# Design review: a nanobody against a STAS/SEC14 domain

The site posed a problem in mixed chemistry. A strand offered backbone hydrogen bonds and lysine side chains, a neighbouring helical surface carried aspartates, and leucines, isoleucines and a tyrosine lay among them. A binder had to cover the nonpolar surface without leaving buried polar groups unpaired.

The target was a STAS/SEC14 domain-containing protein from Flavobacteriaceae, and the binder was a 124-residue nanobody. Every structure and outcome here came from computational prediction, with no assay behind it.

Target sequence: MKKTLKLPVGTFYIYNDYLIVEANEGETVTVESNDILVDIADTYYSGKEFVYITNRINSYSVDPAVYSKTSLITNLVGFAVVATNYISLSNAEIEKLFLSKPFESFTELEKAISWAKSIIKQNNTNIKTSDF

Starting nanobody: QVQLVESVGGLVQPGDSLRLSCAASGPNFKKLIIAWFRQVPGKEREFVSHILFKSLKKYADSVEGRFTISRDSAKRTVYLQMNTLAPEDTAAYYCAAQRDHYDFNSDEEEFDSWGQGTLVTVSS

Backbone model:
């Protein structure tokens, strides 16, 4: 059901329809971090859609340029930020401008999970009604 | 469940290169962490390198810069390219696999599948 990857940048919790990431204190998320996400998308979410949830329980930096690469991940269909401090929430609003996917901020992890499930359910309904 | 088969090792001269391969059978090759360990007779087995996915690699300090780990998903094989070999690299080399979880700092106790080992001898 759940798989845990403990990486130098942080801990990745892989669920069926969503991925929760908790970056380690003092890290910087860059284009290199996106390569890990591409590997996860191809390995655990091959042939299906998923939502990325970053649970910002630690202080770390994000280079917004990474999001142009993240936008290219075709089976990533939503991006959620969970944070309780003003700086992280303010940074998320700026980061939102760089990602061409649905992007939302939350103060509670459970609400981000509910949002992720709603995005997946909406897309599954659209897929079932599509012909090729 | 996972079965691992190492390539034949060899006898080489100092400074030579040798490439070992580890062929994996069984499901979920892409999710496997595959590692190389080595053992000099009478000593504890030591970590050499491991790989997860295509890009997540770790090396022991003693081999970093000389050895390179890689994987070929089409061939279901992990390679260890050993360059600038020295007599202290003489050992039995084992590939091992772990599939239930990944920790970048995992040690040998967390690997549950092991190959038979292959001998690499670097002459003095």
């Amino acid at each position: 059901m759940k798989k845990t990857l403990k990486l130098p940048v942080g801990t990745f919790y892989i669920y069926n329809d969503y991925l929760i990431v908790e970056a380690n204190e003092g890290e910087t998320v860059t284009v290199e971090s996106n390569d890990i996400l591409v590997d996860i998308a191809d390995t655990y979410y091959s042939g299906k859609e998923f939502v990325y949830i970053t649970n910002r329980i630690n202080s770390y930096s994000v280079d917004p340029a990474v999001y142009s690469k993240t936008s290219l991940i075709t089976n990533l269909v939503g991006f959620a930020v969970v944070a309780t401090n003003y700086i992280s929430l303010s940074n998320a609003e700026i980061e939102k401008l760089f990602l061409s996917k649905p992007f939302e901020s939350f103060t509670e992890l459970e609400k981000a999970i509910s949002w992720a499930k709603s995005i997946i359910k909406q897309n599954n309904t659209n897929i079932k009604t599509s012909d090729f | 469940q996972v079965q691992l088969v190492e390539s034949v090792g060899g006898l080489v001269q100092p400074g030579d290169s040798l490439r070992l391969s580890c062929a994996a059978s069984g499901p979920n090759f892409k999710k496997l962490i595959i590692a190389w360990f080595r053992q000099v007779p009478g000593k504890e087995r030591e970590f050499v390198s491991h790989i997860l996915f295509k890009s997540l690699k770790k090396y022991a300090d003693s081999v970093e810069g000389r050895f390179t780990i890689s994987r070929d998903s089409a061939k279901r094989t992990v390679y260890l390219q050993m360059n600038t070999l020295a007599p202290e690299d003489t050992a039995a080399y084992y590939c091992a696999a772990q599939r239930d979880h990944y920790d970048f700092n995992s040690d040998e106790e967390e690997f549950d599948s092991w190959g038979q080992g292959t001998l690499v001898t670097v002459s003095s």

Numbering ran sequentially along each chain, without an antibody scheme. At the start, the nanobody's CDR1 loop touched the helical surface, CDR3 ran along the strand, and CDR2 reached both.

## Round 1: K30Q

Binder Lys30, in CDR1, only grazed target Asp42 and Thr43. The K30Q variant was predicted to bind about as well as the start, which remained the working design. Gln30 brushed Thr43 alone, suggesting that the positive charge had contributed little at this edge.

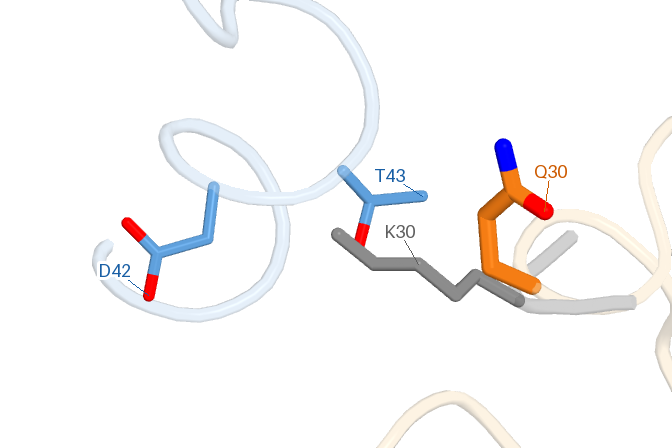
K30Q beside target Asp42 and Thr43, with the old side chain gray, the new one orange and target residues blue. Dashes in these pictures mark polar contacts in a single prediction; the discussion ignores those that don't recur across predictions.

## Round 2: S55R+D100Y+F104E

In CDR2, Ser55 hydrogen-bonded to target Asp39. In CDR3, Asp100 skimmed target Lys3, while Phe104 paired backbones with target Lys6 and rested on Pro8. For S55R+D100Y+F104E, predicted binding was far lower, and the edits were dropped.

The variant could not be placed reliably on the target. Crowding the serine's position or replacing a nonpolar ring with a charge could have hurt, but no edit was isolated.

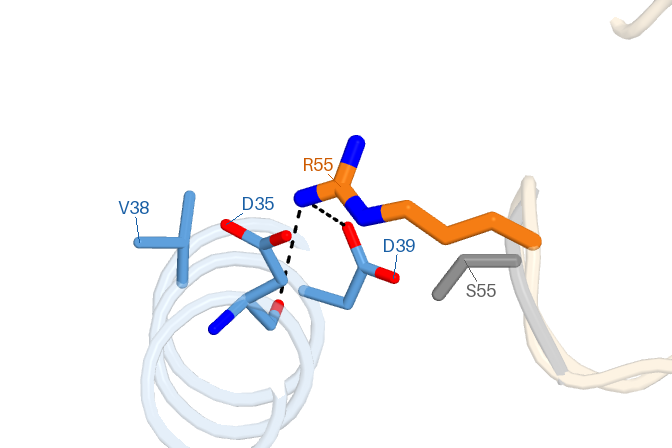
S55R with target Asp35, Val38 and Asp39.

## Round 3: L56V

Leu56, in CDR2, lay against target Leu7. L56V was predicted to be favorable for binding and entered the working design.

Val56 kept Leu7 and added target Ile36, bridging strand and helix. The backbone of binder Lys54 gained a hydrogen bond to target Asp39, and binder Tyr102 shifted its packing from target Leu7 to Thr4 and Lys6. The shorter side chain probably let CDR2 settle closer to the helix.

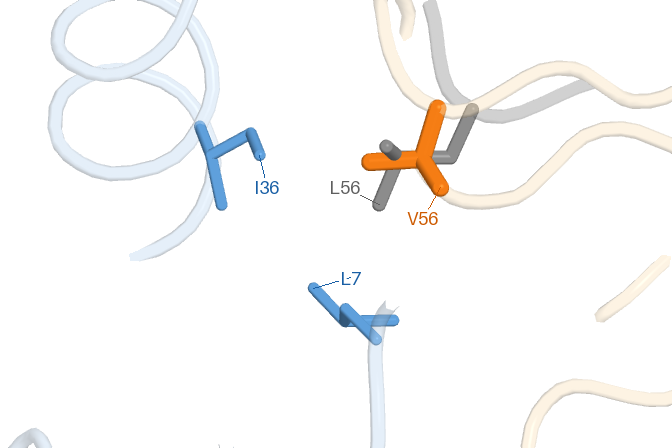
L56V with target Leu7 and Ile36.

## Round 4: F53I+H101S+F104L

CDR2's Phe53 nestled among target Leu5, Asp39, Ile40, Thr43 and Tyr44. In CDR3, His101 grazed target Leu5, and Phe104 bonded to the backbone of target Lys6 while contacting Leu7. Against the working design, F53I+H101S+F104L was expected to bind far more weakly and was set aside.

No dependable complex emerged. Removing these rings plausibly cost packing surface, though their separate shares were unknown.

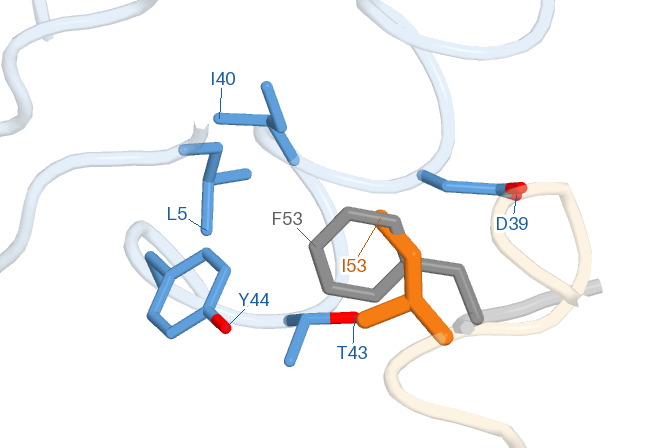
F53I with target Leu5, Asp39, Ile40, Thr43 and Tyr44.

## Round 5: K31L

Lys31, in CDR1, lay across target Thr43 and Tyr44. For K31L, computed binding was lower, so lysine stayed. Leu31 held Tyr44 but lost Thr43. Lysine's long, flexible hydrocarbon stem can serve as a packing surface, and the shorter, branched leucine apparently could not span both residues.

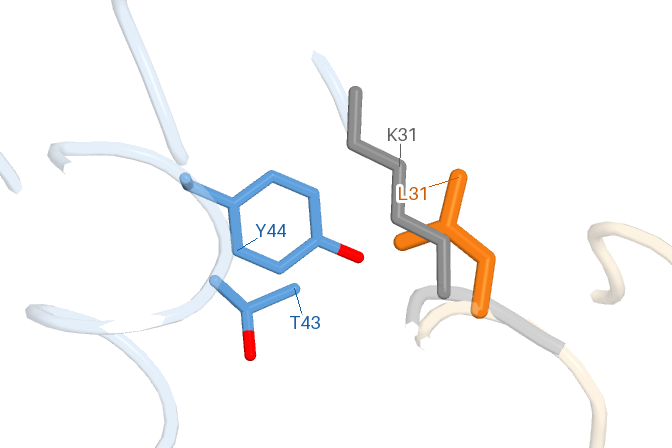
K31L with target Thr43 and Tyr44.

## Round 6: F53Y

F53Y added a hydroxyl to binder Phe53, whose ring contacted target Leu5, Asp39, Ile40, Thr43 and Tyr44. The edit was modelled as unfavorable for binding and was not kept.

Tyr53 gained a hydrogen bond to target Tyr44 but lost contact with Ile40. Accommodating the hydroxyl likely drew the ring off that nonpolar surface, a cost the new bond did not repay.

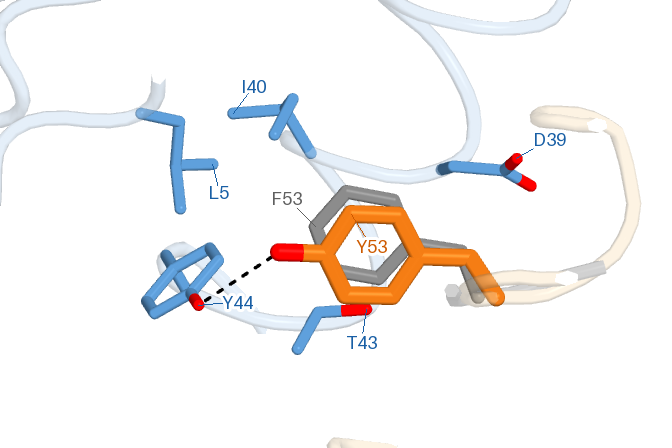
F53Y with target Leu5, Asp39, Ile40, Thr43 and Tyr44.

## Round 7: K31N

K31N put a short amide where binder Lys31 covered target Thr43 and Tyr44. The variant was predicted to bind more weakly than the working design and was discarded.

Asn31 retained only Tyr44. Elsewhere, binder Lys54 lost its bond to target Asp39, binder Val56 left target Leu7, and binder Tyr102 traded target Thr4 for Leu7. Since polar and nonpolar replacements both lost Thr43, lysine's reach seemed important, although its charge could also have mattered.

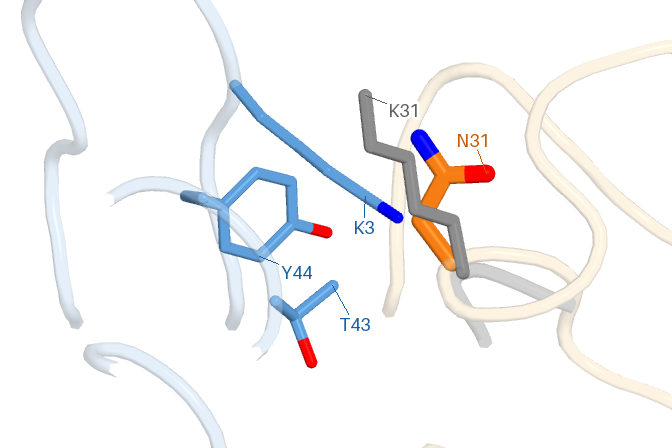
K31N with target Lys3, Thr43 and Tyr44.

## Round 8: L52V

Leu52, in CDR2, made only glancing contact with target Leu5 and Leu7. For L52V, predicted binding held steady, and leucine was retained.

Val52 had no persistent target contact. Binder Arg99 gained a backbone hydrogen bond to target Lys3, while binder Tyr102 exchanged packing against target Thr4 and Lys6 for a backbone bond with Thr4 and contact with Leu7. These shifts may have balanced out.

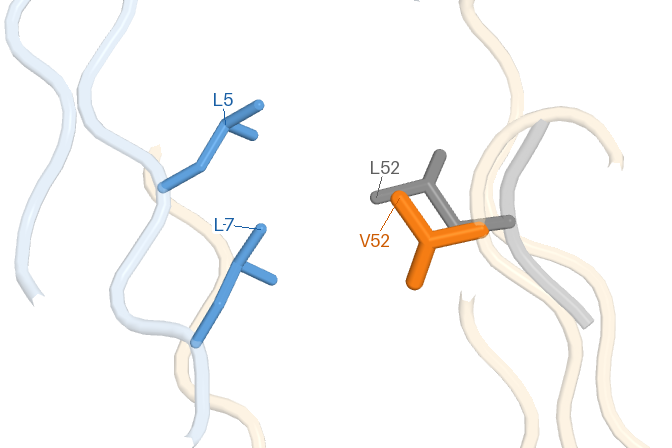
L52V with target Leu5 and Leu7.

## Round 9: K31L+V56R+H101M

Binder Lys31 rested on target Thr43 and Tyr44, binder Val56 on target Leu7 and Ile36, and binder His101 lightly on target Leu5. K31L+V56R+H101M was computed to be strongly unfavorable for binding and was dropped.

The binder's position became uncertain. K31L had already been detrimental alone, and a large, charged arginine at valine's nonpolar contact may have added to the loss, but neither V56R nor H101M was tested separately.

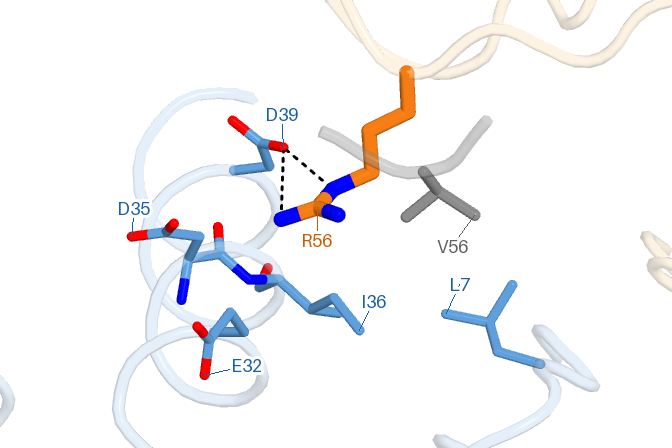
V56R with target Leu7, Glu32, Asp35, Ile36 and Asp39.

## Round 10: S55G

Binder Ser55 hydrogen-bonded to target Asp39 through both backbone and side chain. The S55G variant was predicted to bind far more weakly than the working design, so serine stayed.

No trustworthy arrangement remained to inspect. Glycine removes the hydroxyl and loosens the backbone, so serine probably helped both to engage the carboxylate and to shape CDR2.

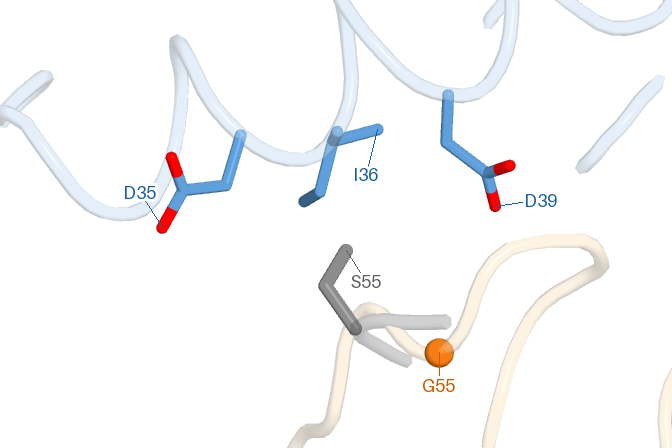
S55G with target Asp35, Ile36 and Asp39.

## Round 11: Y102T

Tyr102, in CDR3, leaned against target Thr4 and Lys6. For Y102T, modelled binding was higher, and the edit joined L56V in the working design.

Thr102 formed a backbone-to-backbone hydrogen bond with target Lys6, and binder His101 gained a backbone bond to target Lys3. Binder Val56 and Phe104 both lost their packing against target Leu7. Threonine favors extended backbones, and better pairing with the strand plausibly outweighed those losses.

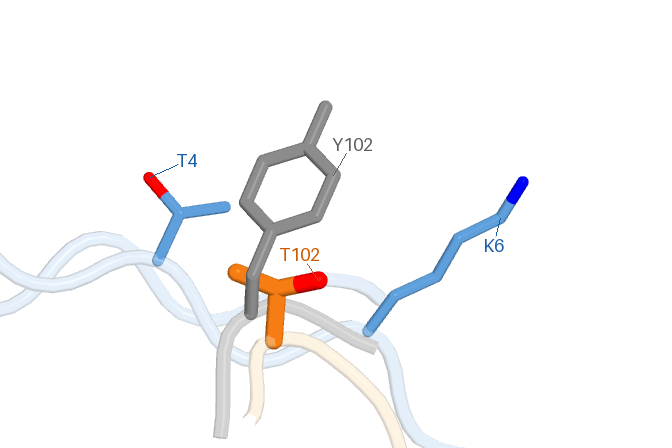
Y102T with target Thr4 and Lys6.

## Round 12: F53I

F53I, now made alone, replaced the binder ring seated among target Leu5, Asp39, Ile40, Thr43 and Tyr44. It was predicted to be strongly unfavorable for binding and was rejected.

The complex could not be modelled with confidence. Isoleucine is also hydrophobic, so the site apparently needed phenylalanine's length and flat shape. This edit might have sufficed to cause the loss in round 4.

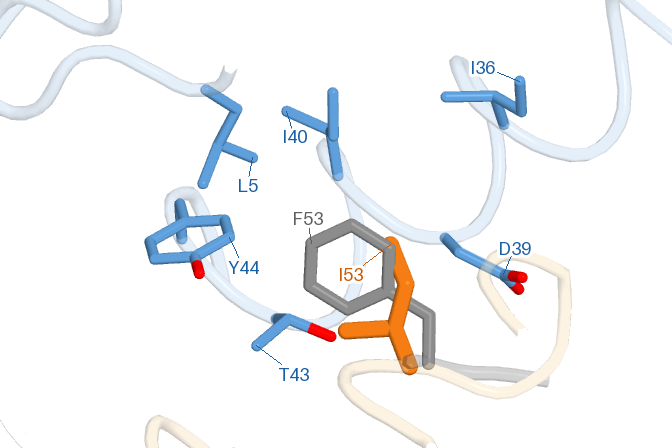
F53I with target Leu5, Ile36, Asp39, Ile40, Thr43 and Tyr44.

## Round 13: L52P+T102Y+D103E

Binder Leu52 skimmed target Leu7, while binder Thr102 and Asp103 engaged target Lys6 through backbone pairing and packing, respectively. Against the working design, L52P+T102Y+D103E was expected to bind far more weakly and was not carried forward.

No reliable placement was found. T102Y reversed an earlier gain, proline could have distorted CDR2, and the longer glutamate might have fitted poorly, but these effects could not be separated.

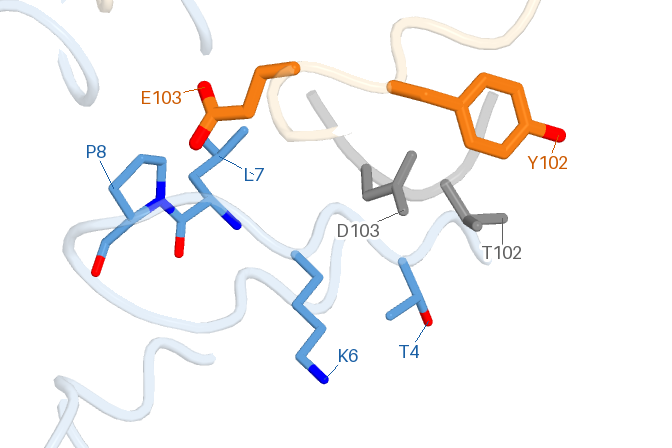
T102Y+D103E, with the variant laid onto the earlier design's pose, beside target Thr4, Lys6, Leu7 and Pro8.

## Round 14: E110A

Glu110, in CDR3, had no lasting contact with the target. For E110A, computed binding was essentially unchanged, and glutamate stayed. Ala110 likewise made no steady contact, although binder Val56 regained target Leu7. The position was probably too remote for its charge to matter.

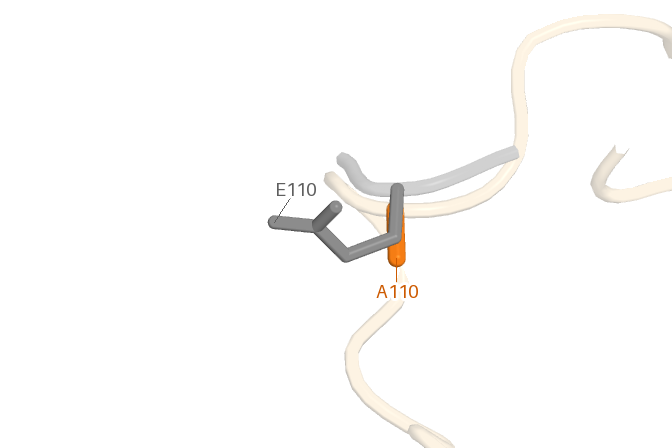
E110A, with no target residue near enough to draw.

## Round 15: K54T

Lys54, in CDR2, hydrogen-bonded through its backbone to target Asp39. K54T was predicted to be unfavorable for binding and was dropped.

Thr54 merely brushed Asp39, even though binder Ser55 gained packing against target Ile36 and binder Val56 against target Leu7. A side-chain edit can disturb a backbone bond, and threonine's branching near the main chain may have shifted this loop.

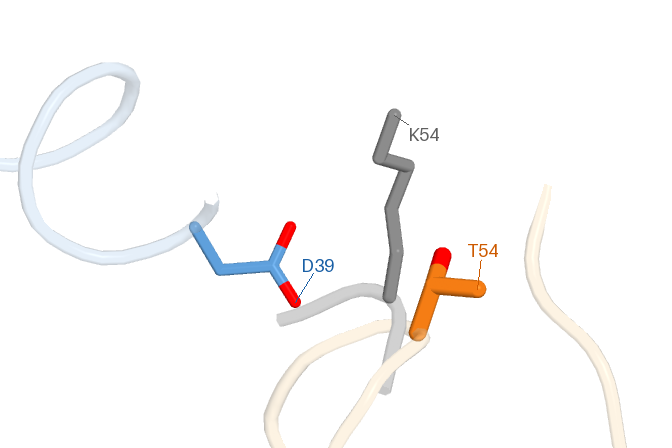
K54T with target Asp39.

## Round 16: K30Q+H101Y+N105S

Binder Lys30 grazed target Asp42 and Thr43. In CDR3, His101 made a backbone hydrogen bond to target Lys3, and Asn105 had no stable target contact. The K30Q+H101Y+N105S variant was predicted to bind more tightly than the working design and replaced it.

Tyr101 kept the backbone bond and added packing against target Lys3 and Leu5. Gln30 settled onto target Thr43, while Ser105 remained unengaged. Binder Leu52 and Val56 gained packing against target Leu5 and Leu7, respectively. The larger ring covering the strand was a plausible contributor, particularly as K30Q alone had been neutral, but that test used an earlier design and the credit belonged to the combination.

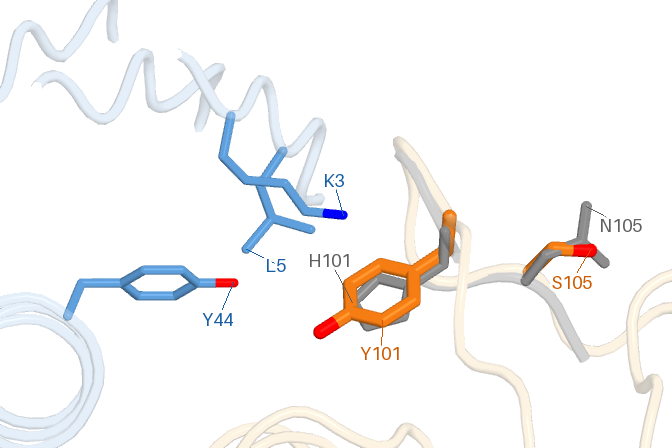
H101Y+N105S with target Lys3, Leu5 and Tyr44.

## Round 17: F53V

Binder Phe53 still contacted target Leu5, Asp39, Ile40, Thr43 and Tyr44. For F53V, predicted binding was far lower, and phenylalanine stayed.

Val53 reached only Asp39, and binder Lys54 lost its backbone bond to that residue. Binder Ser55 gained contact with target Ile36, and binder Tyr101 a hydrogen bond to target Tyr44. Neither appeared to compensate for a side chain too small to bridge strand and helix.

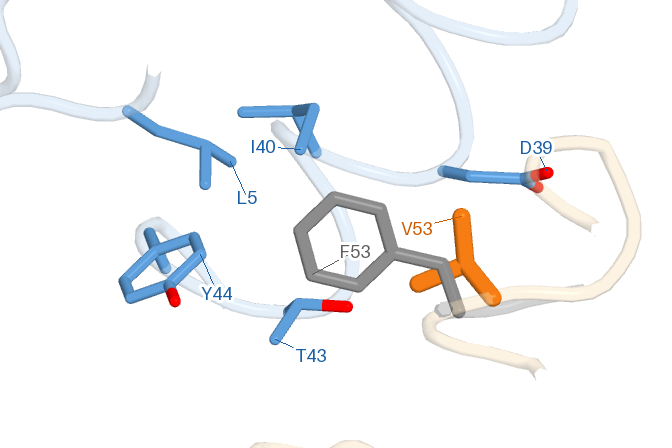
F53V with target Leu5, Asp39, Ile40, Thr43 and Tyr44.

## The resulting design

The best design came from round 16 and carried K30Q+L56V+H101Y+Y102T+N105S. It was predicted to bind far better than the start, with a confidently modelled interface.

Final nanobody: QVQLVESVGGLVQPGDSLRLSCAASGPNFQKLIIAWFRQVPGKEREFVSHILFKSVKKYADSVEGRFTISRDSAKRTVYLQMNTLAPEDTAAYYCAAQRDYTDFSSDEEEFDSWGQGTLVTVSS

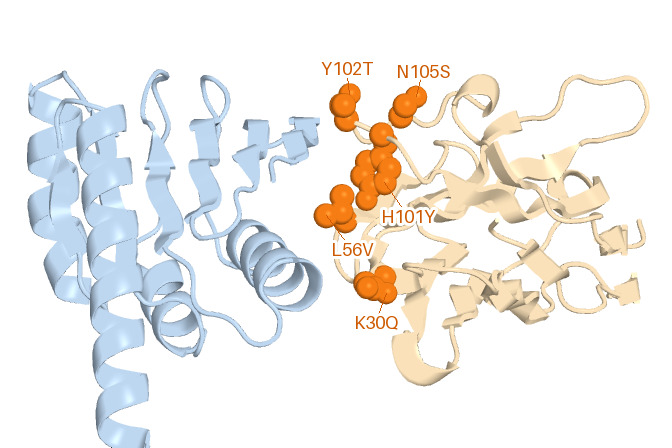
The whole final complex, with the target pale blue, the binder pale orange and side chains that differ from the start as orange spheres.

## What this target wanted from a binder

The predictions favored an interface centred on CDR2. Binder position 53 called for phenylalanine, whose flat, nonpolar ring joined target Leu5 to the helical surface around Ile40 and Tyr44. Beside it, the binder's Lys54 backbone and Ser55 engaged target Asp39, and a compact valine at 56 linked target Leu7 and Ile36.

On the flanks, the predictions favored a long lysine at binder position 31 across target Thr43 and Tyr44, and threonine at 102 pairing backbones with target Lys6. Binder Tyr101 covered target Lys3 and Leu5, though its support came only from a combined edit. Binder Asp103 and Phe104 also contacted the strand but were never changed alone. Single edits at binder positions 30, 52 and 110 made little difference.

The predictions argued against aliphatic side chains or an added hydroxyl at binder position 53, glycine at 55, threonine at 54, and shortening the side chain at 31.